Q: The target is a DUF2787 domain-containing protein from Rheinheimera, with this sequence: MKTISSSKLPLNPELAEQLANFIPKSLADKSVVLNFRDSTYSPETGGYHPVEISLRLLTSNHWQISYITDFCFVGQGDFTELAKCLDFDVGQNVYQDLYQCSELSAGLEMFKLWQTNFMAYLKMEVFEITASKL

The starting minibinder is: KKIPFFFFHSFGYLLRNEKNAKTALDYLNLFLSHAKKYGASEEDIKQIEEDIKEVSEILEELKK

Computed backbone of the complex, before any changes:
């Protein structure tokens, strides 16, 4: 019974369960980073934004969210680069998007919308998903 | 079927469902509000507004 929790983000229980299922047994006693990637995402064709979710170990099989980062390409023509589109940093209590850096609480409305979208992408199985120890 | 691609946001098959398309639109409107408030470039704002227009048109089609 693996669990993921957050004291500051309104984490949907269904998402928490799905995220826990991505963590292999071999990492049960490690802090973990989950990486979600659409290999076809590009500045020319669009696609699904890469997502990184960092999980701080509380005790074996029990983690809390340390941060959630959604990345997007920014820039023009030949000068595009991958940047943090949304960042929900629970550890530092910071919300960041492309244009601002604020207290985490200022980003909670955005988090709810992002989470709804992300859960739909998971159901559609659009990502290659990897888990690695910190 | 053609799936819209967005430079700033990926909404893919979300836009095949009225509720999900509405959520994507709410997301984009909030993002636009943040961009304007914090001084995003005119080009970024234009791109976000184009994305909003496309999602709005998809949402209106889904209501038929």
């Amino acid at each position: 019974m693996k669990t993921i929790s957050s004291s500051k983000l309104p984490l949907n229980p269904e998402l928490a369960e799905q995220l826990a299922n991505f963590i292999p047994k071999s990492l049960a006693d490690k802090s973990v980073v989950l990486n979600f990637r659409d290999s076809t995402y590009s500045p020319e064709t669009g696609g699904y934004h890469p997502v990184e979710i960092s999980l701080r170990l509380l005790t074996s099989n029990h983690w809390q969210i340390s941060y959630i980062t959604d990345f997007c390409f920014v820039g023009q023509g030949d000068f595009t680069e991958l940047a943090k589109c949304l960042d929900f940093d629970v550890g530092q209590n910071v919300y960041q998007d492309l244009y601002q850096c604020s207290e985490l609480s200022a980003g909670l409305e955005m988090f709810k919308l992002w989470q709804t979208n992300f859960m739909a992408y998971l159901k559609m199985e659009v990502f290659e998903i990897t888990a690695s120890k910190l | 079927k053609k799936i819209p691609f967005f430079f700033f946001h990926s909404f893919g098959y979300l836009l095949r469902n009225e509720k999900n398309a509405k959520t994507a639109l709410d997301y984009l409107n909030l993002f636009l509000s943040h961009a304007k408030k914090y001084g995003a470039s005119e080009e970024d704002i234009k791109q976000i507004e184009e994305d909003i227009k496309e999602v709005s048109e998809i949402l209106e089609e889904l209501k038929k």

A: All structures and binding changes here are computed predictions, unconfirmed by measurement.

Q: The first mutant changes F to P at position 8 and L to K at position 14, both in binder loops. F8 grazes target H49, and L14 rests on target N117. What happens?

A: It scores above the start and becomes the working design. P8 settles against target Y48 and Y121, while K14 only brushes Y48 and M124. Proline's compact ring may suit this aromatic patch, though neither mutation is isolated.

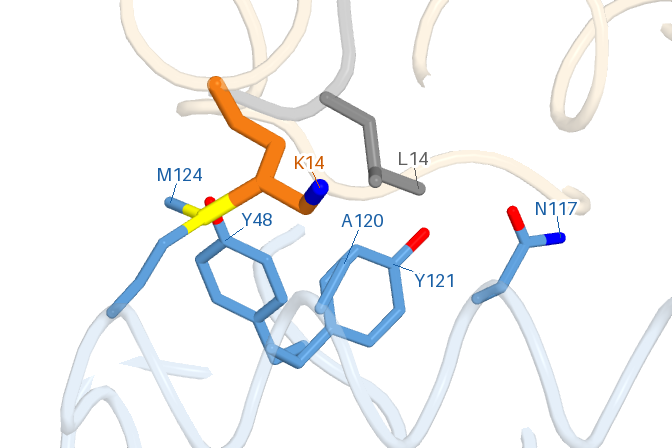
L14K near target Y48, N117 and M124, with the old side chain gray, the new one orange and target residues blue. The close-ups each come from a single predicted structure, whose polar contacts are dashed; the discussion ignores those that don't recur across predictions.

Q: What about P to L at position 4 and S to G at position 10? These loop residues lightly touch target P43 and Y48, respectively.

A: Predicted binding is stronger, and both are kept. L4 has no stable contact here and G10 still grazes Y48, so the contacts don't explain the gain.

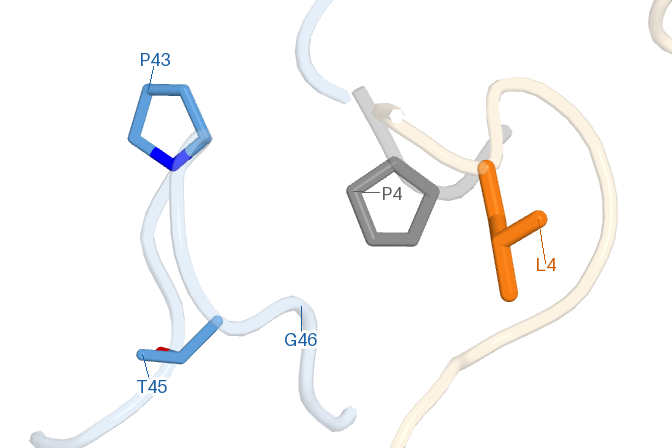
P4L with target P43, T45 and G46.

Q: Next come A to L at position 24 and Y to F at position 27 in the first helix, with S to E at position 56 in the second. A24 brushes target N117, Y27 lies against target L86, M110 and L113, and S56 has no steady contact.

A: The combination is predicted to be beneficial and carries forward. F27 keeps tyrosine's partners and adds target W114, the L24 backbone hydrogen-bonds to N117, and E56 stays uninvolved. Dropping a hydroxyl plausibly suits this hydrophobic patch, but the credit cannot be divided.

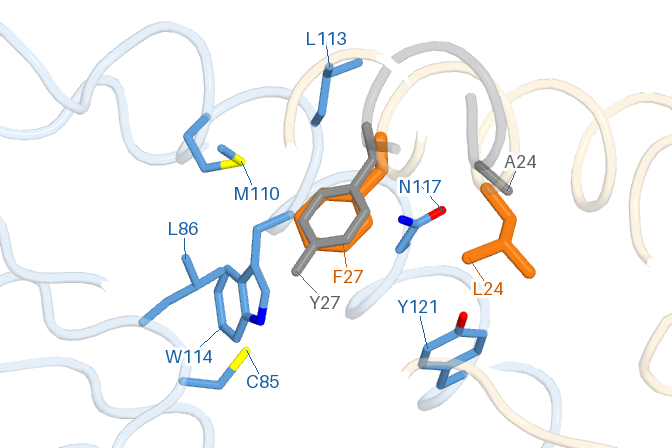
Y27F and A24L with target L86, M110, L113, W114 and N117.

Q: How about I to G at position 3 and D to G at position 44? Loop residue I3 touches target L98; D44, in the second helix, lies against target Y99 and hydrogen-bonds to it.

A: This scores far below the working design and is dropped. Neither glycine holds a contact. Losing the bond to Y99 may matter, as may glycine's tendency to loosen helices.

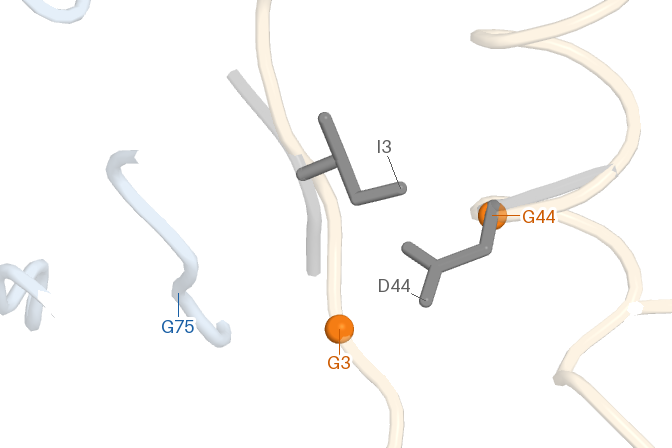
I3G and D44G, with target G75 and the old binder overlaid on the new pose.

Q: And F to L at position 7 with K to M at position 14? In the working design's loops, F7 skims target G47 and H49, and K14 now leans on target Y48.

A: The pair is predicted to be neutral and is not adopted. Neither replacement has a steady contact, suggesting the old ones contribute little.

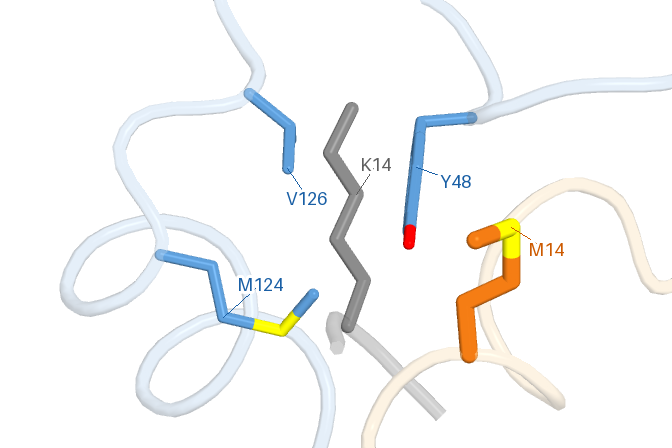
K14M with target Y48, M124 and V126.

Q: In the first helix, take L to I at position 30 and F to E at position 31. L30 meets target E109, M110 and L113; F31 meets target C85, L86, Y99 and M110.

A: Predicted binding is much weaker, so both are discarded. I30 loses L113, and E31 merely grazes Y99 and M110. Replacing an aromatic ring with a charge among largely nonpolar residues is the likelier cause.

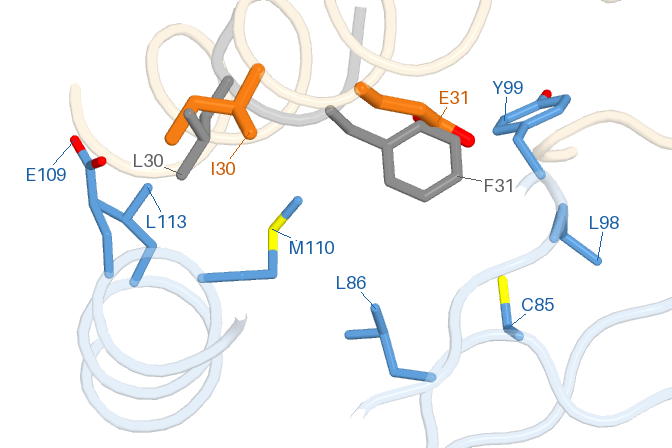
F31E and L30I with target C85, L86, Y99, M110 and L113.

Q: What does I to V at position 3 do alone, given I3's contact with target L98?

A: It is predicted to be tolerated, with no gain, so I3 stays. Valine loses L98 without evident cost, which points more toward D44 in the earlier double-glycine mutant.

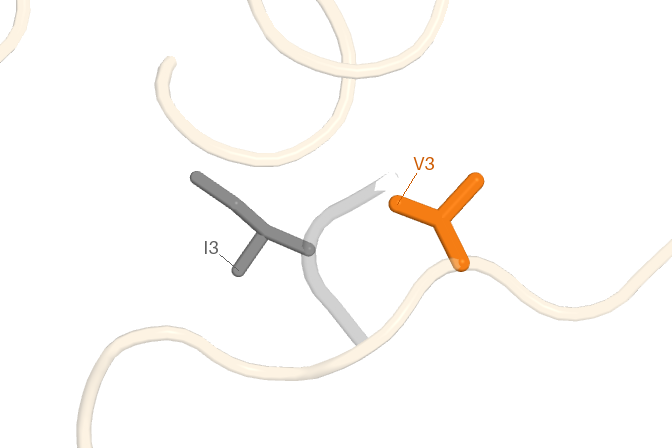
I3V, with the old binder overlaid on the new pose and no target residue close enough to draw.

Q: Then F to I at position 5? This loop residue covers target P43, E44, T45 and G46, and its backbone bonds to target Y41.

A: The mutant scores level with the working design, which stands. I5 retains only P43, so the ring's broader coverage seems dispensable.

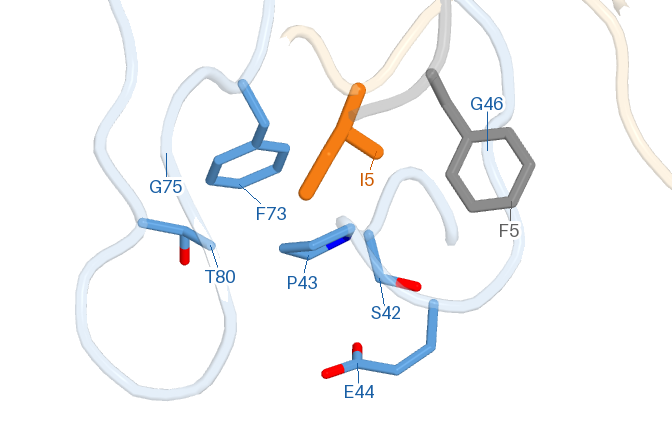
F5I with target P43, E44 and G46.

Q: Consider K to Y at position 1 and A to F at position 35. Terminal K1 touches target V74 and forms a salt bridge with target E81; A35, in the first helix, sits against target Y99.

A: Together they are predicted to be severely damaging and are set aside. Y1 keeps V74 but loses the salt bridge. F35 reaches target L98 and Y99, while binder F31 loses Y99. Either crowding or the lost charge could be responsible.

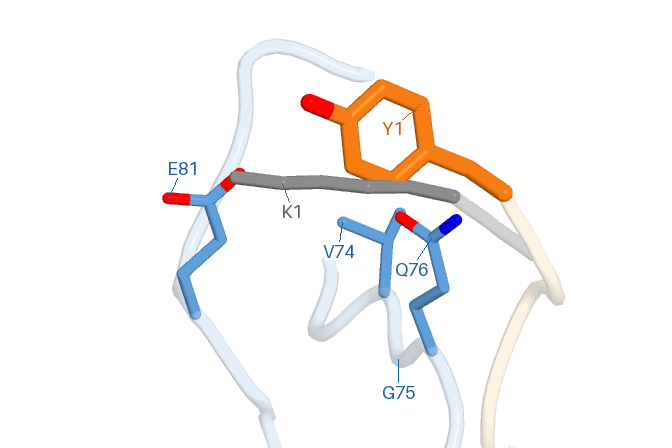
K1Y with target V74 and E81.

Q: What of K to F at position 2 and L to V at position 4? Their backbones bond to those of target G75 and F73, respectively, and L4 now also contacts target P43, V74 and T80.

A: Predicted binding is essentially unchanged, and neither is kept. Both bonds disappear, but F2 lies on V74 and G75, and V4 finds target L98. This tail apparently has alternative ways to settle.

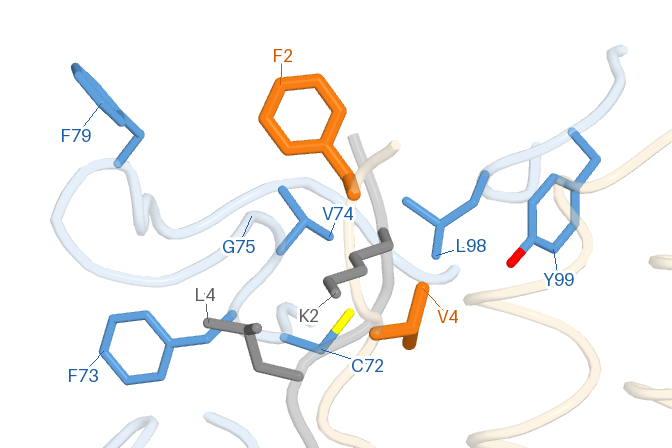
L4V and K2F with target F73, V74, G75 and L98.

Q: Another mutant has N to Q at position 20, in the first helix, and A to M at position 40, in a loop. N20 touches target M124, and A40 touches target Y99.

A: It scores far below the working design and is dropped. No reliable bound arrangement emerges. Methionine may be too large beside Y99, but that is conjecture.

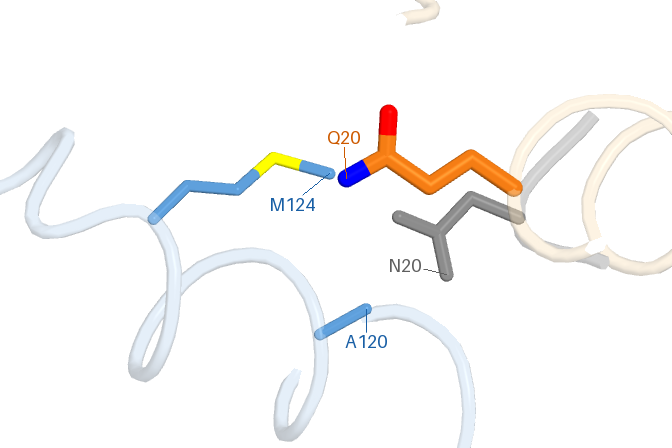
N20Q with target A120 and M124, overlaid on the earlier design's pose.

Q: Suppose I to G at position 3, P to D at position 8 and H to N at position 34. I3 touches target L98, and P8 target G47 and Y48. H34, in the first helix, bonds to target D97 and rests on M110.

A: These are predicted to be strongly deleterious and are not retained. The binder's placement becomes uncertain, obscuring the cause; the shorter asparagine might fail to reach D97.

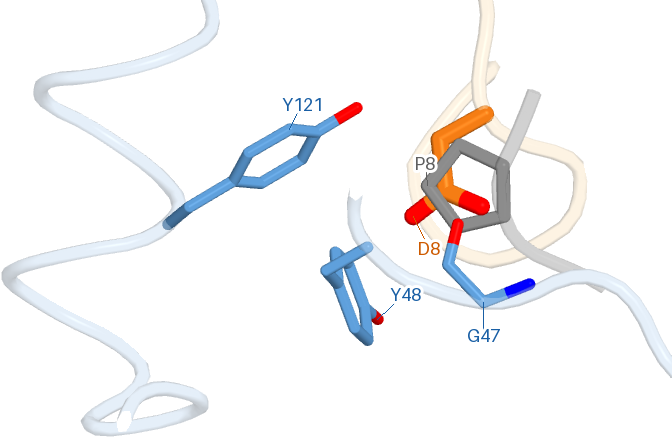
P8D with target G47, Y48 and Y121.

Q: And K to R at position 2 with P to R at position 8? K2 has its backbone bond to target G75, and P8 lies on target G47 and Y48.

A: The predicted effect is neutral, leaving the working design as it is. R2 touches target V74, and R8 bonds to the backbone of target E44. Proline therefore seems optional here.

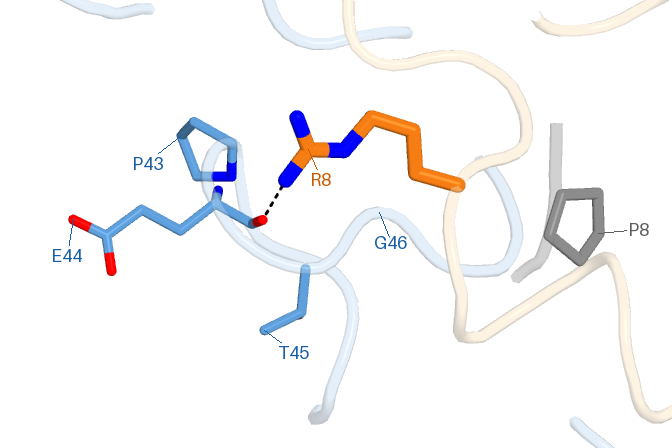
P8R with target P43, E44, T45 and G46, and the old binder overlaid on the new pose.

Q: What about A to G at position 35 and D to E at position 44? Both helical residues contact target Y99, D44 with a hydrogen bond.

A: Predicted binding is far weaker, and the pair is rejected. Both replacements only skim Y99, and the bond is gone. Glutamate preserves the charge, so a precise fit probably matters at one or both positions.

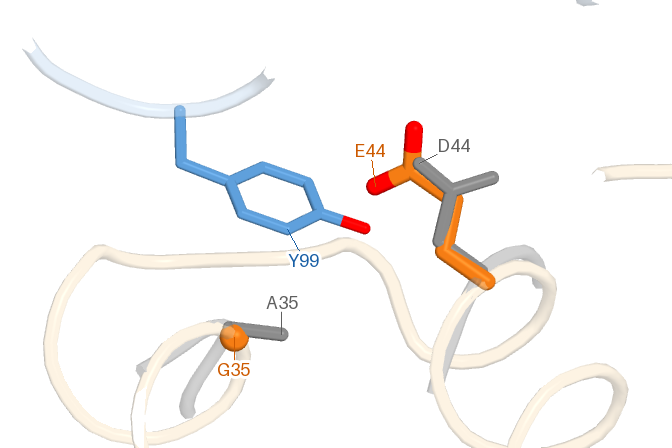
D44E and A35G with target Y99.

Q: Now F to Y at position 6, F to K at position 27 and A to V at position 35. Loop residue F6 contacts target H49 and C85, with a backbone bond to H49. F27 occupies the target's L86, M110, L113 and W114 patch, and A35 meets target Y99.

A: The trio scores well below the working design and is discarded. The binder shifts to a different pose: K27 bonds to target T40, T45 and G46, Y6 retains H49, and V35 loses contact. Lysine's charge likely disfavors the hydrophobic patch.

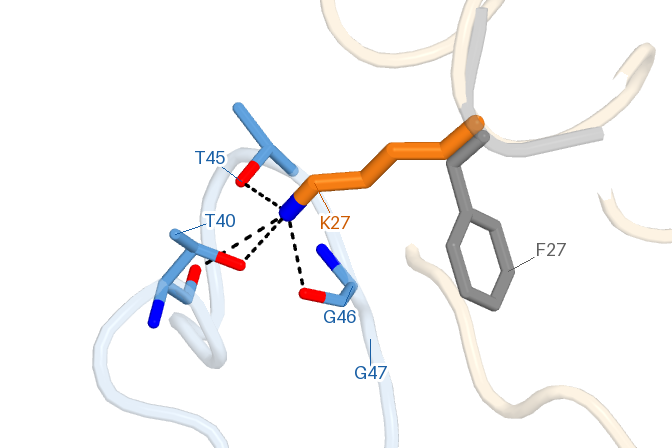
F27K with target T40, T45 and G46, and the old binder overlaid on the new pose.

Q: How do D to W at position 26, Y to S at position 38 and A to L at position 40 fare? In the first helix, D26 touches target L113, and Y38 target Y99 and Q100. A40 also adjoins Y99.

A: They are predicted to be highly damaging, and none is kept. No dependable pose is found. Removing a ring and adding bulk around Y99 could be the trouble, though tryptophan may contribute too.

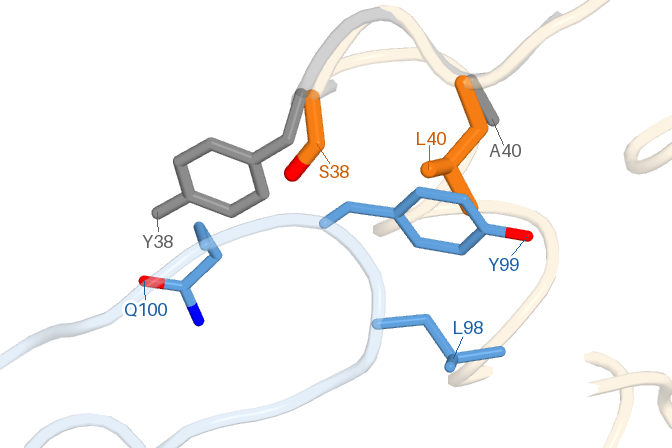
Y38S and A40L with target L98, Y99 and Q100, overlaid on the earlier design's pose.

Q: What about T to N at position 23, a first-helix residue resting on target T116?

A: This is predicted to be advantageous and joins the working design. N23 keeps T116 and gains a backbone hydrogen bond to target N117, while binder H34 picks up target Q100. These additions may outweigh contacts lost by binder F5 and F6.

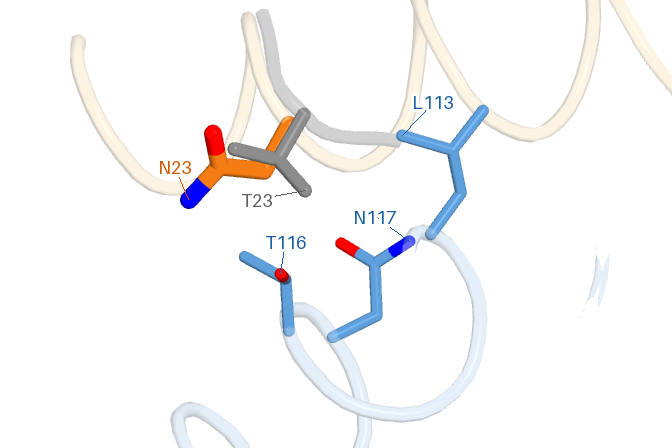
T23N with target L113, T116 and N117.

Q: And L to F at position 15, a loop residue against target M124?

A: It scores about the same and is not adopted. F15 also lies on M124, so either hydrophobic side chain seems adequate.

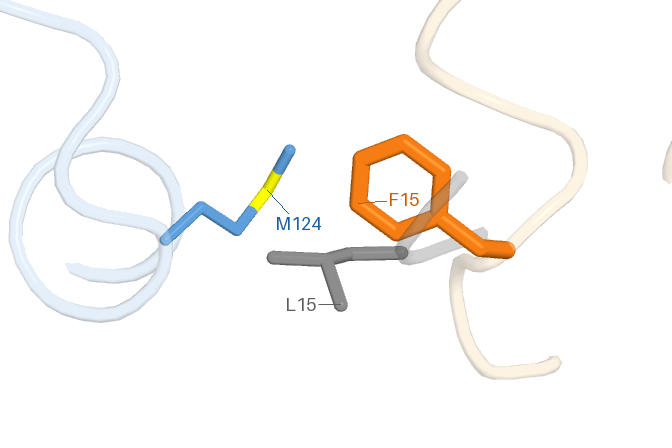
L15F with target M124.

Q: Which design is best overall?

A: The one carrying P4L, F8P, S10G, L14K, T23N, A24L, Y27F and S56E. It scores far above the start, with a confidently predicted interface. Its sequence is: KKILFFFPHGFGYKLRNEKNAKNLLDFLNLFLSHAKKYGASEEDIKQIEEDIKEVEEILEELKK

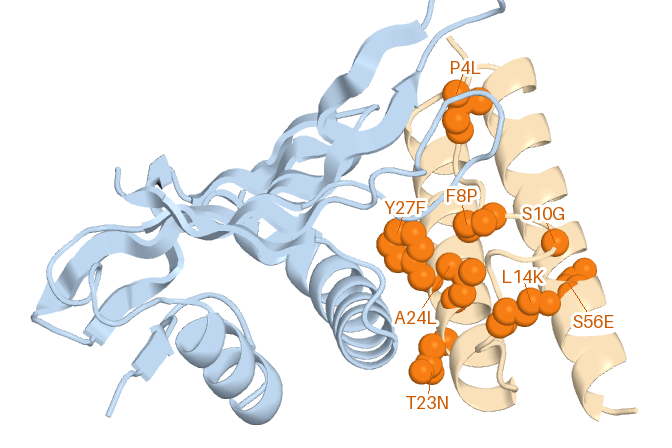
The final complex, with the target pale blue, the binder pale orange and side chains that differ from the start as orange spheres.

Q: What does this target want from a binder?

A: The predictions favor a hydrophobic helix face, with binder F27, L30 and F31 covering the target surface around L86, M110 and L113. Polar contacts flank it: binder N23 and the L24 backbone at target N117, and binder H34 at target D97 and Q100. Around target Y99, they favor small A35 and A40, aromatic Y38 and hydrogen-bonding D44. Binder loop positions 2 to 5, 7, 8, 14 and 15 accept some substitutions.

The changes to avoid appear to be charges at binder positions 27 and 31, resized side chains around target Y99, and perhaps loss of binder K1's salt bridge, although each was assessed only alongside other mutations.